Target, intraflagellar transport protein 56 (possibly one domain of it): MTTGRQCMASTFFLMKQFEDVLLYLSSVKTYFPNDDAFNFNYAQAKAATGAYAEAEETFLLIQSEKVRSDYVYLSWLARCYIMNRKARLAWELYLKMETSAESFSLLQVIANDCYKMGQFYYSAKAFDVLERLDPNPEYWEGKRGACIGLFQMIIANLEPK
Binder, the starting minibinder of 92 residues: DDDDDEDERMLKKMKKLFEKLKKRFKSSDDPDDEERIFDILEQLIEAAGFFRSMYESGGSDDHHDSFFSSDSFEFLSDFLDDAESFLSDYRR

Here is the predicted structure of the unmutated complex.
């Protein structure tokens, strides 16, 4: 089995693969104008390599409602929105979903990623819904932490000097 | 060493802050400063609303009295009523 160095090497290799994929897709994109399948792969490669603004733009080019309602698409787009500090848009993606295991998973992404990015309002909203759907102390504690974070940001706005 | 006591101290701090901001807003003669204070007051109300929802959700069908006190819920409700009334009077 792999060692810790082998696990790190595997992670680095995967990042290199996405960079190589991105380079290849960029070289052939003129052959696939307005191709939803192409743009889906292209946007994922951009997001996986940290180009979240470009990934967001590319995901929004996709018009197929079947793709746009797919959880893989929604989760990638939501993560791009959150990384681009557009937590409200990620929340709106959730609101359009029917209640399901997938919508629950998206809530977890929103709650946790918004918390890490300091977008505490939407983190608190997401933890609130999670706790109501599954009364788990972890979600209540997450909501409490997000609420405290929001208040601390308000205080910093008043005492920034 | 009760988390509810710390939350109640936080809520009292929020109310003191709200009263301080109201006073600063009324005494301000700078439109940009007034708008900044107004935006902060709206954020404070949103934060207070989330804190109230914690007390509501945890206590609706739950025997966890240690998470919620009727004093804290009343305090938040009174605070939110006062804050929303103030903003309604001065909204532009």
């Amino acid at each position: 089995m792999t060692t810790g160095r082998q696990c790190m090497a595997s992670t680095f290799f995967l990042m290199k693969q996405f960079e190589d994929v991105l380079l290849y897709l960029s070289s052939v994109k003129t052959y696939f104008p307005n191709d939803d399948a192409f743009n889906f792969n292209y946007a994922q490669a951009k997001a996986a390599t940290g180009a979240y603004a470009e990934a967001e733009e590319t995901f929004l080019l996709i018009q197929s409602e079947k793709v746009r309602s797919d959880y893989v698409y929604l989760s990638w787009l939501a993560r791009c929105y959150i990384m681009n500090r557009k937590a409200r848009l990620a929340w709106e993606l959730y609101l359009k979903m029917e209640t399901s295991a997938e919508s629950f998973s998206l809530l977890q992404v929103i709650a946790n990623d918004c918390y890490k990015m300091g977008q505490f309002y939407y983190s608190a909203k997401a933890f609130d819904v999670l706790e109501r759907l599954d009364p788990n102390p972890e979600y209540w504690e997450g909501k409490r932490g997000a609420c405290i974070g929001l208040f601390q940001m308000i205080i910093a706005n008043l005492e920034p000097k | 060493d009760d988390d509810d006591d710390e939350d109640e101290r936080m809520l009292k701090k929020m109310k003191k802050l709200f009263e301080k901001l109201k006073k600063r807003f009324k005494s301000s003669d700078d439109p940009d400063d007034e708008e900044r204070i107004f935006d902060i007051l709206e954020q404070l109300i949103e934060a207070a609303g989330f804190f109230r929802s914690m007390y509501e959700s945890g206590g609706s069908d739950d025997h966890h009295d240690s998470f919620f006190s009727s004093d804290s819920f009343e305090f938040l409700s009174d605070f939110l009523d006062d804050a929303e009334s103030f903003l309604s009077d001065y909204r532009r």

The target belongs to the machinery that builds and maintains cilia. The site is a helical surface with two characters. One part is greasy, formed by I148, L150, F151, I154, I155 and L158. The other mixes aromatic and charged residues: Y121, K125, D128, E131, W140, K143 and R144.

The binder covers it with two helices. From helix 1, M10, M14, L17 and L21 lie along the greasy part, while D7 forms a salt bridge with the target's R144. From helix 2, I40 and L44 extend the greasy contact, F50 sits among Y121, A124, K125 and C147, and M54 rests on W140, K143, R144 and C147.

Every structure and ranking here is a computed prediction of interface quality, and no experiment stands behind any of them.

Each round tests its edits on the parent sequence, meaning the best-ranked design so far.

## Round 1: F50W + M54L

Both edits fall on helix 2, in the middle of the interface. The design ranks higher than the starting sequence and becomes the parent sequence.

F50 touches the target's Y121, A124, K125 and C147. W50 keeps all four and adds D128 and K143. L54 still covers W140, K143 and R144 but gives up C147. Nearby, the binder's E46 gains a salt bridge with K125, while S57 loses its hydrogen bond to E131. A likely reason is tryptophan's larger aromatic surface, though the two edits are not tested apart.

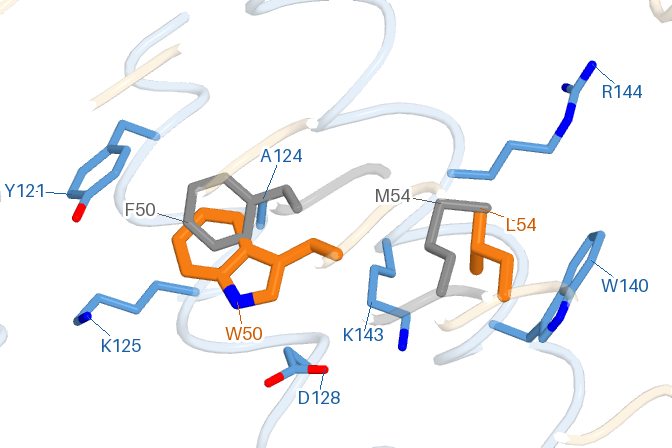
Close-up of F50W + M54L with target residues Y121, A124, K125, D128, W140, K143 and R144; the old side chains are gray, the new ones orange and the target's residues blue. In every panel, a dashed line is a polar contact in that particular model; the text follows the consensus of the predictions, so the two can differ.

## Round 2: Q43N + Y55Q

These edits are also on helix 2. The design ranks lower, so the parent sequence stays.

Q43 lies against the target's Y121; N43 leaves it and touches I154 instead. Residue 55 has no steady contact before or after. Around them, E46 loses its salt bridge with K125, L17 loses I155 and L21 loses L158. S57 regains its hydrogen bond to E131, and L54 regains C147. Asparagine's shorter side chain may suit position 43 less well, but Y55Q could also contribute.

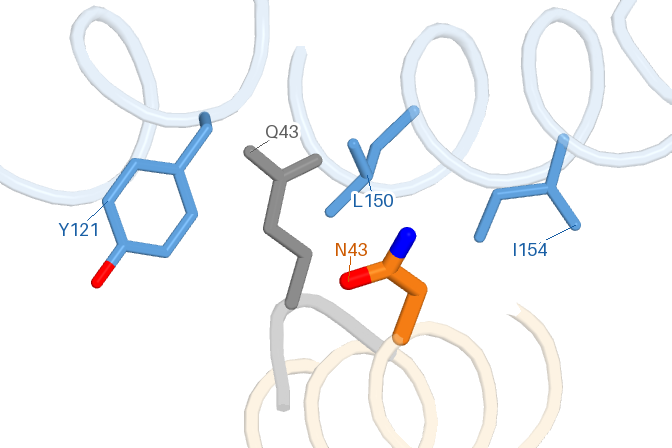
Close-up of Q43N with target residues Y121, L150 and I154.

## Round 3: Q43I + E46D

Position 43 is edited again, together with its neighbor at 46. This design ranks higher and becomes the parent sequence.

I43 keeps Q43's contact with the target's Y121 and adds L150. D46 keeps the hydrogen bond and close contact that E46 has with Y121, but not the salt bridge with K125. The binder's A47 also touches L150 now. The greasy isoleucine probably suits L150 better than a polar glutamine does, which could make up for the lost salt bridge.

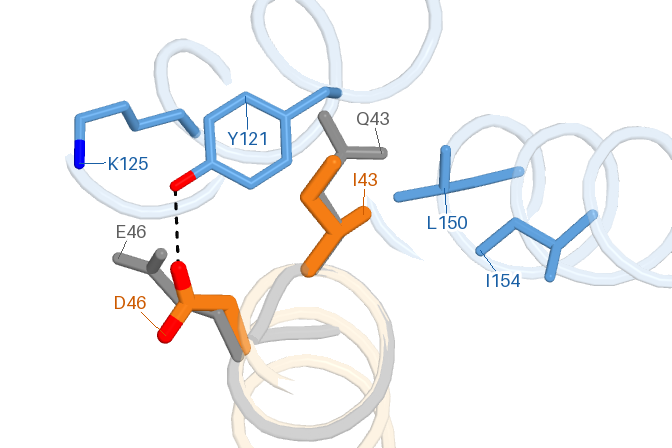
Close-up of Q43I + E46D with target residues Y121, K125, L150 and I154.

## Round 4: K13V + W50N

One edit is on helix 1 and the other on helix 2. The design ranks far lower, and the parent sequence stays.

In the parent sequence, K13 lies along the target's I155, and W50 spans Y121, A124, K125, D128 and K143. With both edits, the model can't place the binder dependably, so there are no new contacts to interpret. The likelier cause is W50N, since a small polar side chain can't replace a broad aromatic one, but the round doesn't separate the two.

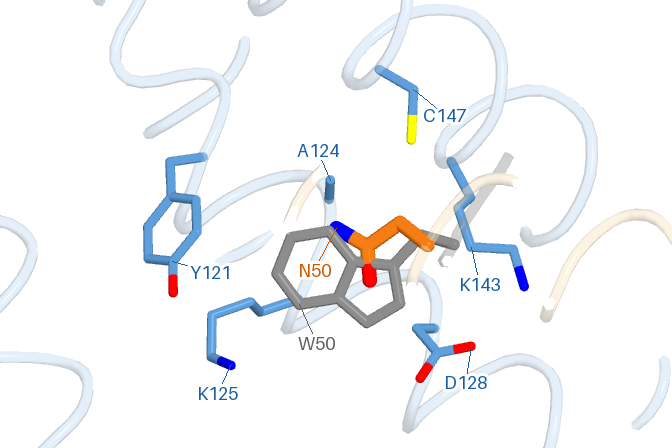
Close-up of W50N with target residues Y121, A124, K125, D128, K143 and C147.

## Round 5: R24H + S53D + H64F

The edits are spread over helix 1, helix 2 and the loop after it. The design ranks lower and is not carried forward.

S53 hydrogen-bonds to the target's K143. D53 loses that bond and sits close to D128, which carries the same negative charge. H64 has a hydrogen bond and close contact with W140, and F64 has neither. Residue 24 has no steady contact either way. W50 and F67 pick up C147 and R144. Repulsion between D53 and D128 is a plausible part of the drop, alongside the lost W140 contact.

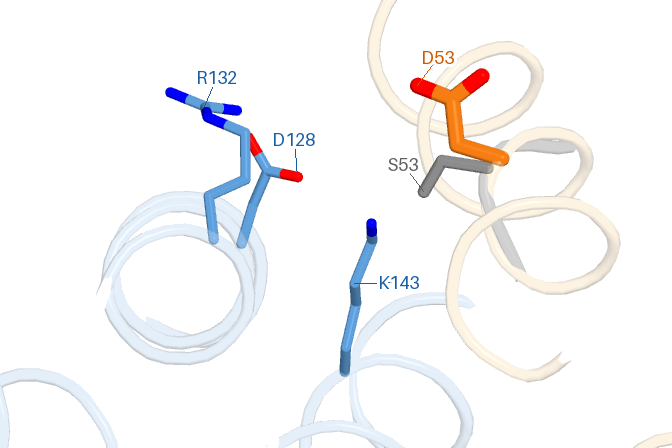
Close-up of S53D with target residues D128, R132 and K143.

## Round 6: D46F + L54F

Both edits put phenylalanine on helix 2. The design ranks far lower, leaving the parent sequence in place.

D46 hydrogen-bonds to the target's Y121 and lies against it. L54 rests on W140, K143 and R144, and its backbone also hydrogen-bonds to W140. With two phenylalanines, the model again finds no dependable placement. The added bulk may not fit, but nothing shows which position is responsible.

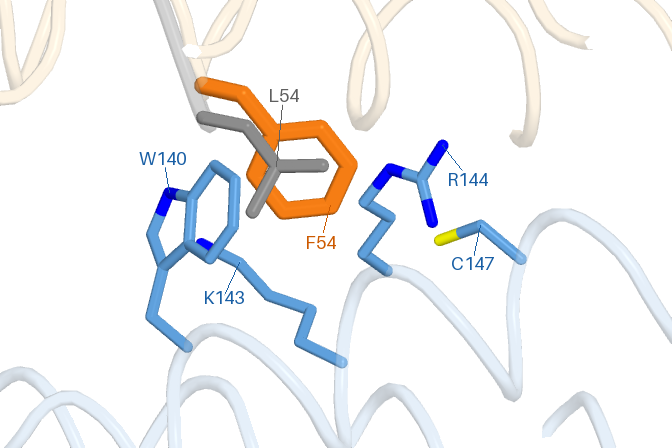
Close-up of L54F with target residues W140, K143, R144 and C147.

## Round 7: A48Y + H63M

One edit is on helix 2 and the other in the loop. The design ranks lower, and the parent sequence stays.

A48 only grazes the target's F151, whereas Y48 makes full contact with it. Meanwhile the binder's F51 loses I148, and M63 loses H63's marginal touch on W140. The larger tyrosine may disturb its surroundings enough to cancel its own gain. A new contact, then, doesn't guarantee a better ranking.

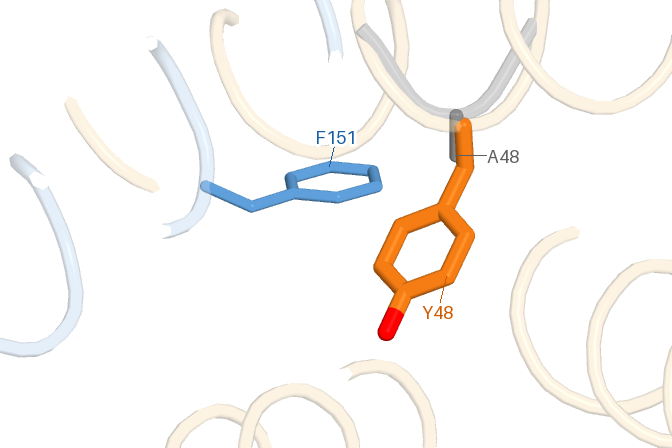
Close-up of A48Y with target residue F151.

## Round 8: W50M + L54Y

This round returns to the two positions of round 1. The design ranks lower and is set aside.

M50 still reaches the target's A124, K125 and D128 but loses Y121 and K143. Y54 keeps only W140, giving up K143, R144 and the backbone hydrogen bond to W140. A47 and H64 lose L150 and W140, while K20 gains a salt bridge with E159. Methionine is greasy but not aromatic, so it probably replaces tryptophan only in part; L54Y may add to the drop.

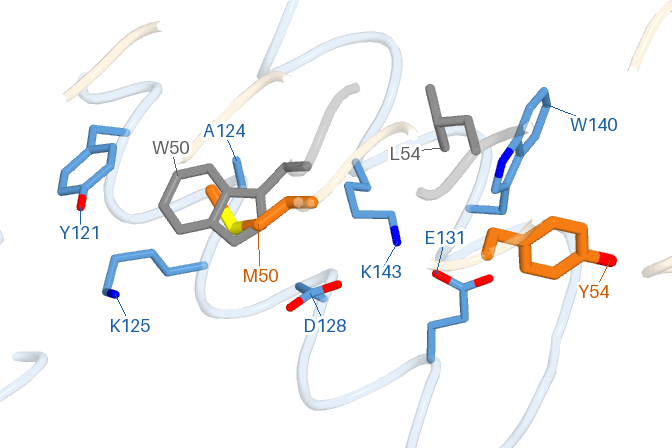
Close-up of W50M + L54Y with target residues Y121, A124, K125, D128, E131, W140 and K143.

## Round 9: D3Y + D89K

These edits lie near the two ends of the binder. The design ranks higher and becomes the parent sequence.

Neither residue has a steady contact with the target, before or after. The contacts therefore don't explain the gain, and it can't be assigned to either edit.

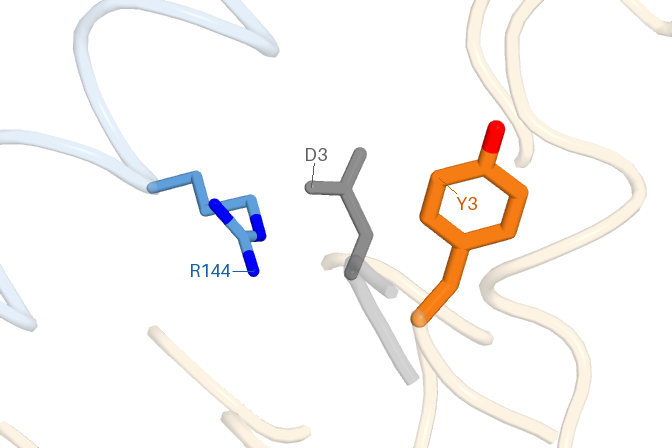
Close-up of D3Y with target residue R144.

## Round 10: A47N + H63Y + H64D

One edit is on helix 2 and two are in the loop. The design ranks higher and becomes the parent sequence.

A47 touches the target's F151. N47 keeps that contact, adds C147 and L150, and hydrogen-bonds to the backbone of C147. The binder's L11 also gains F151. D64 gives up H64's contact with W140, and residue 63 has no steady contact either way. The new hydrogen bond is a reasonable explanation, though the loop edits may matter too.

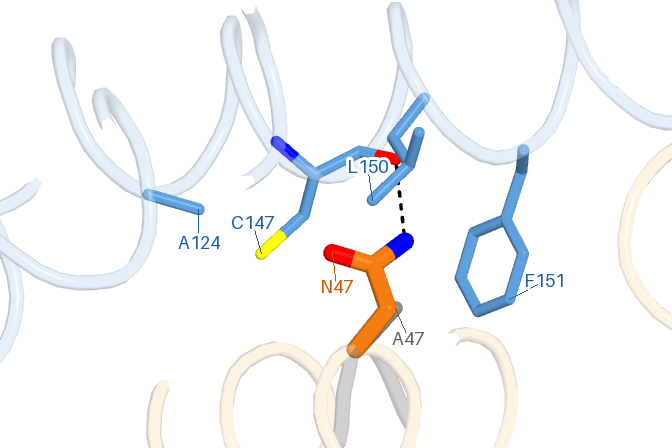
Close-up of A47N with target residues A124, C147, L150 and F151.

## Round 11: I40E + N47V

Both edits are on helix 2. The design ranks far lower, so the parent sequence stays.

I40 lies against the target's L158, which E40 only grazes. V47 still touches L150 and F151 but loses C147, including the hydrogen bond to its backbone. On helix 1, L17 loses I154 and I155, and L11 loses F151. A charged glutamate is a poor match for greasy L158, and valine's side chain can't hydrogen-bond. Either change could contribute.

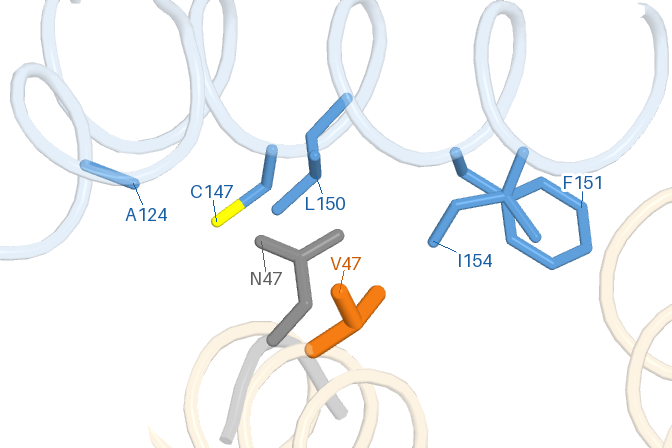
Close-up of N47V with target residues A124, C147, L150, F151 and I154.

## Round 12: K13Q + E34K + G58D

The edits fall on helix 1, helix 2 and the following loop. The design ranks about level, and the parent sequence is kept.

K13 lies along the target's I155, and Q13 has no steady contact. Residue 34 has none before or after, and D58 loses only G58's faint touch on W140. The K13 contact may therefore count for little, unless another edit offsets its loss.

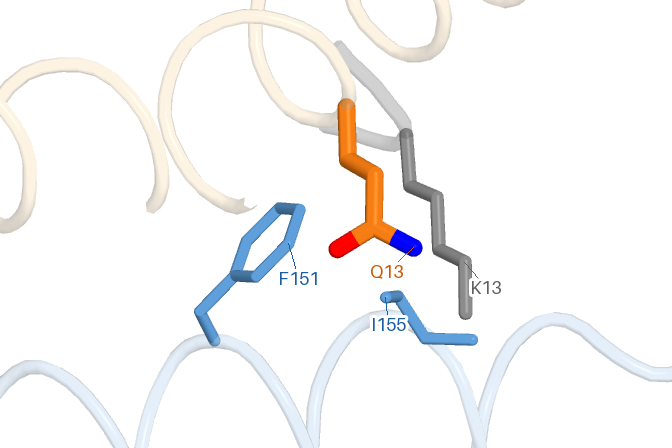
Close-up of K13Q with target residues F151 and I155.

## Round 13: M10L + K20R

Both edits are on helix 1. The ranking is essentially unchanged, and the parent sequence stays.

L10 touches the target's I148 and F151, just as M10 does. R20 brushes L158, E159 and P160, where K20 has no steady contact. L11 loses F151. Methionine and leucine are both greasy and similar in size, which probably explains why they look interchangeable here.

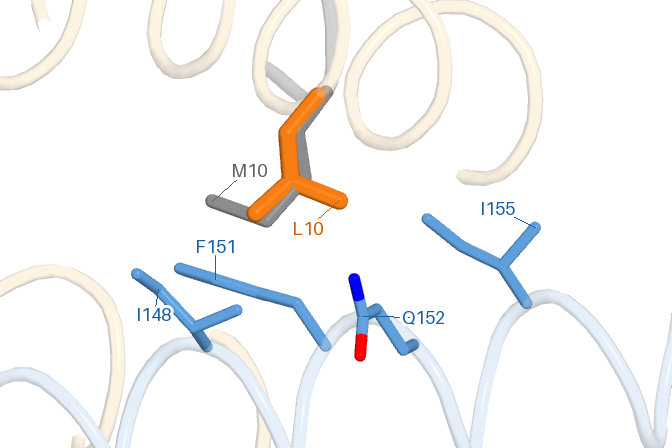
Close-up of M10L with target residues I148, F151, Q152 and I155.

## Round 14: Y3N + M10F

Helix 1 is edited again, at positions 3 and 10. The design ranks lower and isn't adopted.

F10 keeps M10's contacts with the target's I148 and F151, and N3 grazes R144 just as Y3 does. The neighbors change more: L17 swaps I155 and L158 for F151, L11 loses F151, and K13 gains it. Y63 also gains a hydrogen bond to the backbone of N136. Phenylalanine's bulk may push the neighbors aside, but Y3N could also play a part.

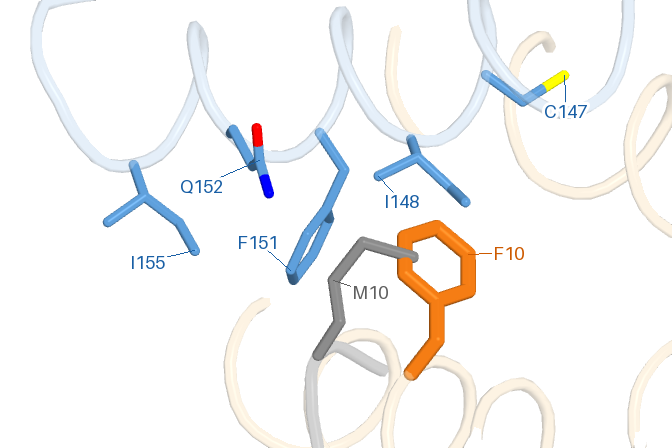
Close-up of M10F with target residues C147, I148, F151, Q152 and I155.

## Round 15: K13T + D46Q + W50S

One edit is on helix 1 and two are on helix 2. The design ranks far lower, and the parent sequence stays.

Here the whole predicted pose shifts. W50 touches the target's Y121, A124, K125 and D128, but S50 lands on F32, outside the original site. Q46 leaves Y121 and only brushes N41 and Q44, while T13 brushes Y24. Small, polar serine offers little to hold the original site, which may help explain the shift, though three edits act together.

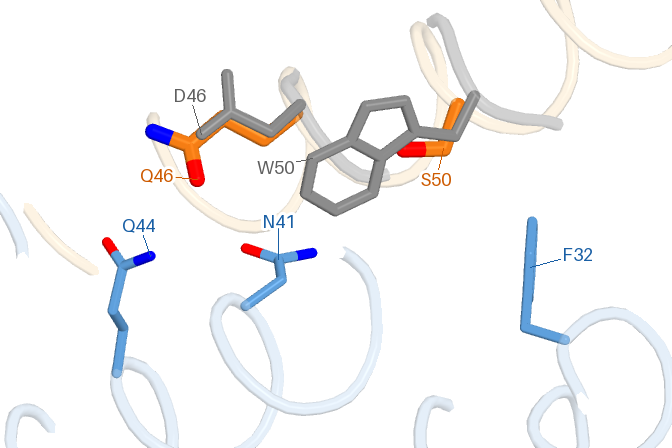
Close-up of W50S + D46Q, with the old binder laid onto the new pose and target residues F32, N41 and Q44.

## The final design

The best-ranked design is the parent sequence set in round 10, and it ranks far higher than the start: DDYDDEDERMLKKMKKLFEKLKKRFKSSDDPDDEERIFDILEILIDNAGWFRSLYESGGSDDYDDSFFSSDSFEFLSDFLDDAESFLSKYRR

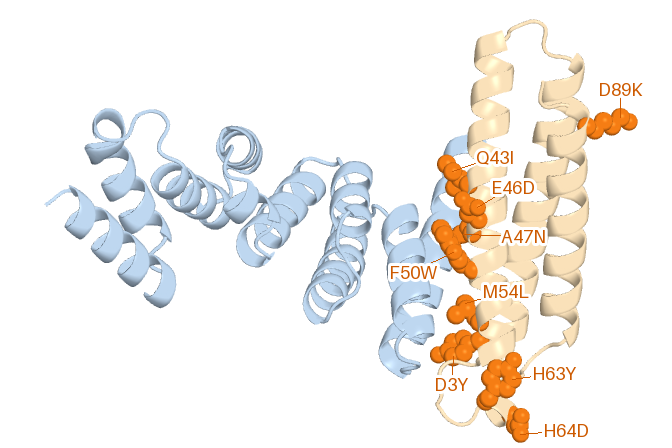
The whole final complex, with the target pale blue, the binder pale orange and the side chains that differ from the start shown as orange spheres.

## What this target wants from a binder

The predictions favor a greasy face on helix 1. M10, L11, M14, L17 and L21 cover I148, F151, I154, I155 and L158 of the target. Position 10 accepts methionine or leucine, while phenylalanine ranks lower in a paired test. Position 13 seems more tolerant.

On helix 2, position 50 favors a large aromatic. Tryptophan is in the best design, and methionine, asparagine and serine all rank lower, though always alongside other edits. Position 54 favors leucine over phenylalanine or tyrosine, with the same caution. Greasy side chains suit 40 and 43, and a small one suits 48.

Polar groups help where they have a partner: D46 with Y121, N47 with the backbone of C147, S53 with K143, and D7 with R144. The predictions advise against a charge facing L158, an acid near D128, a small polar residue at 50 and extra bulk at 48 or 54. Since no round tests a contact edit alone, these remain well-supported guesses rather than rules.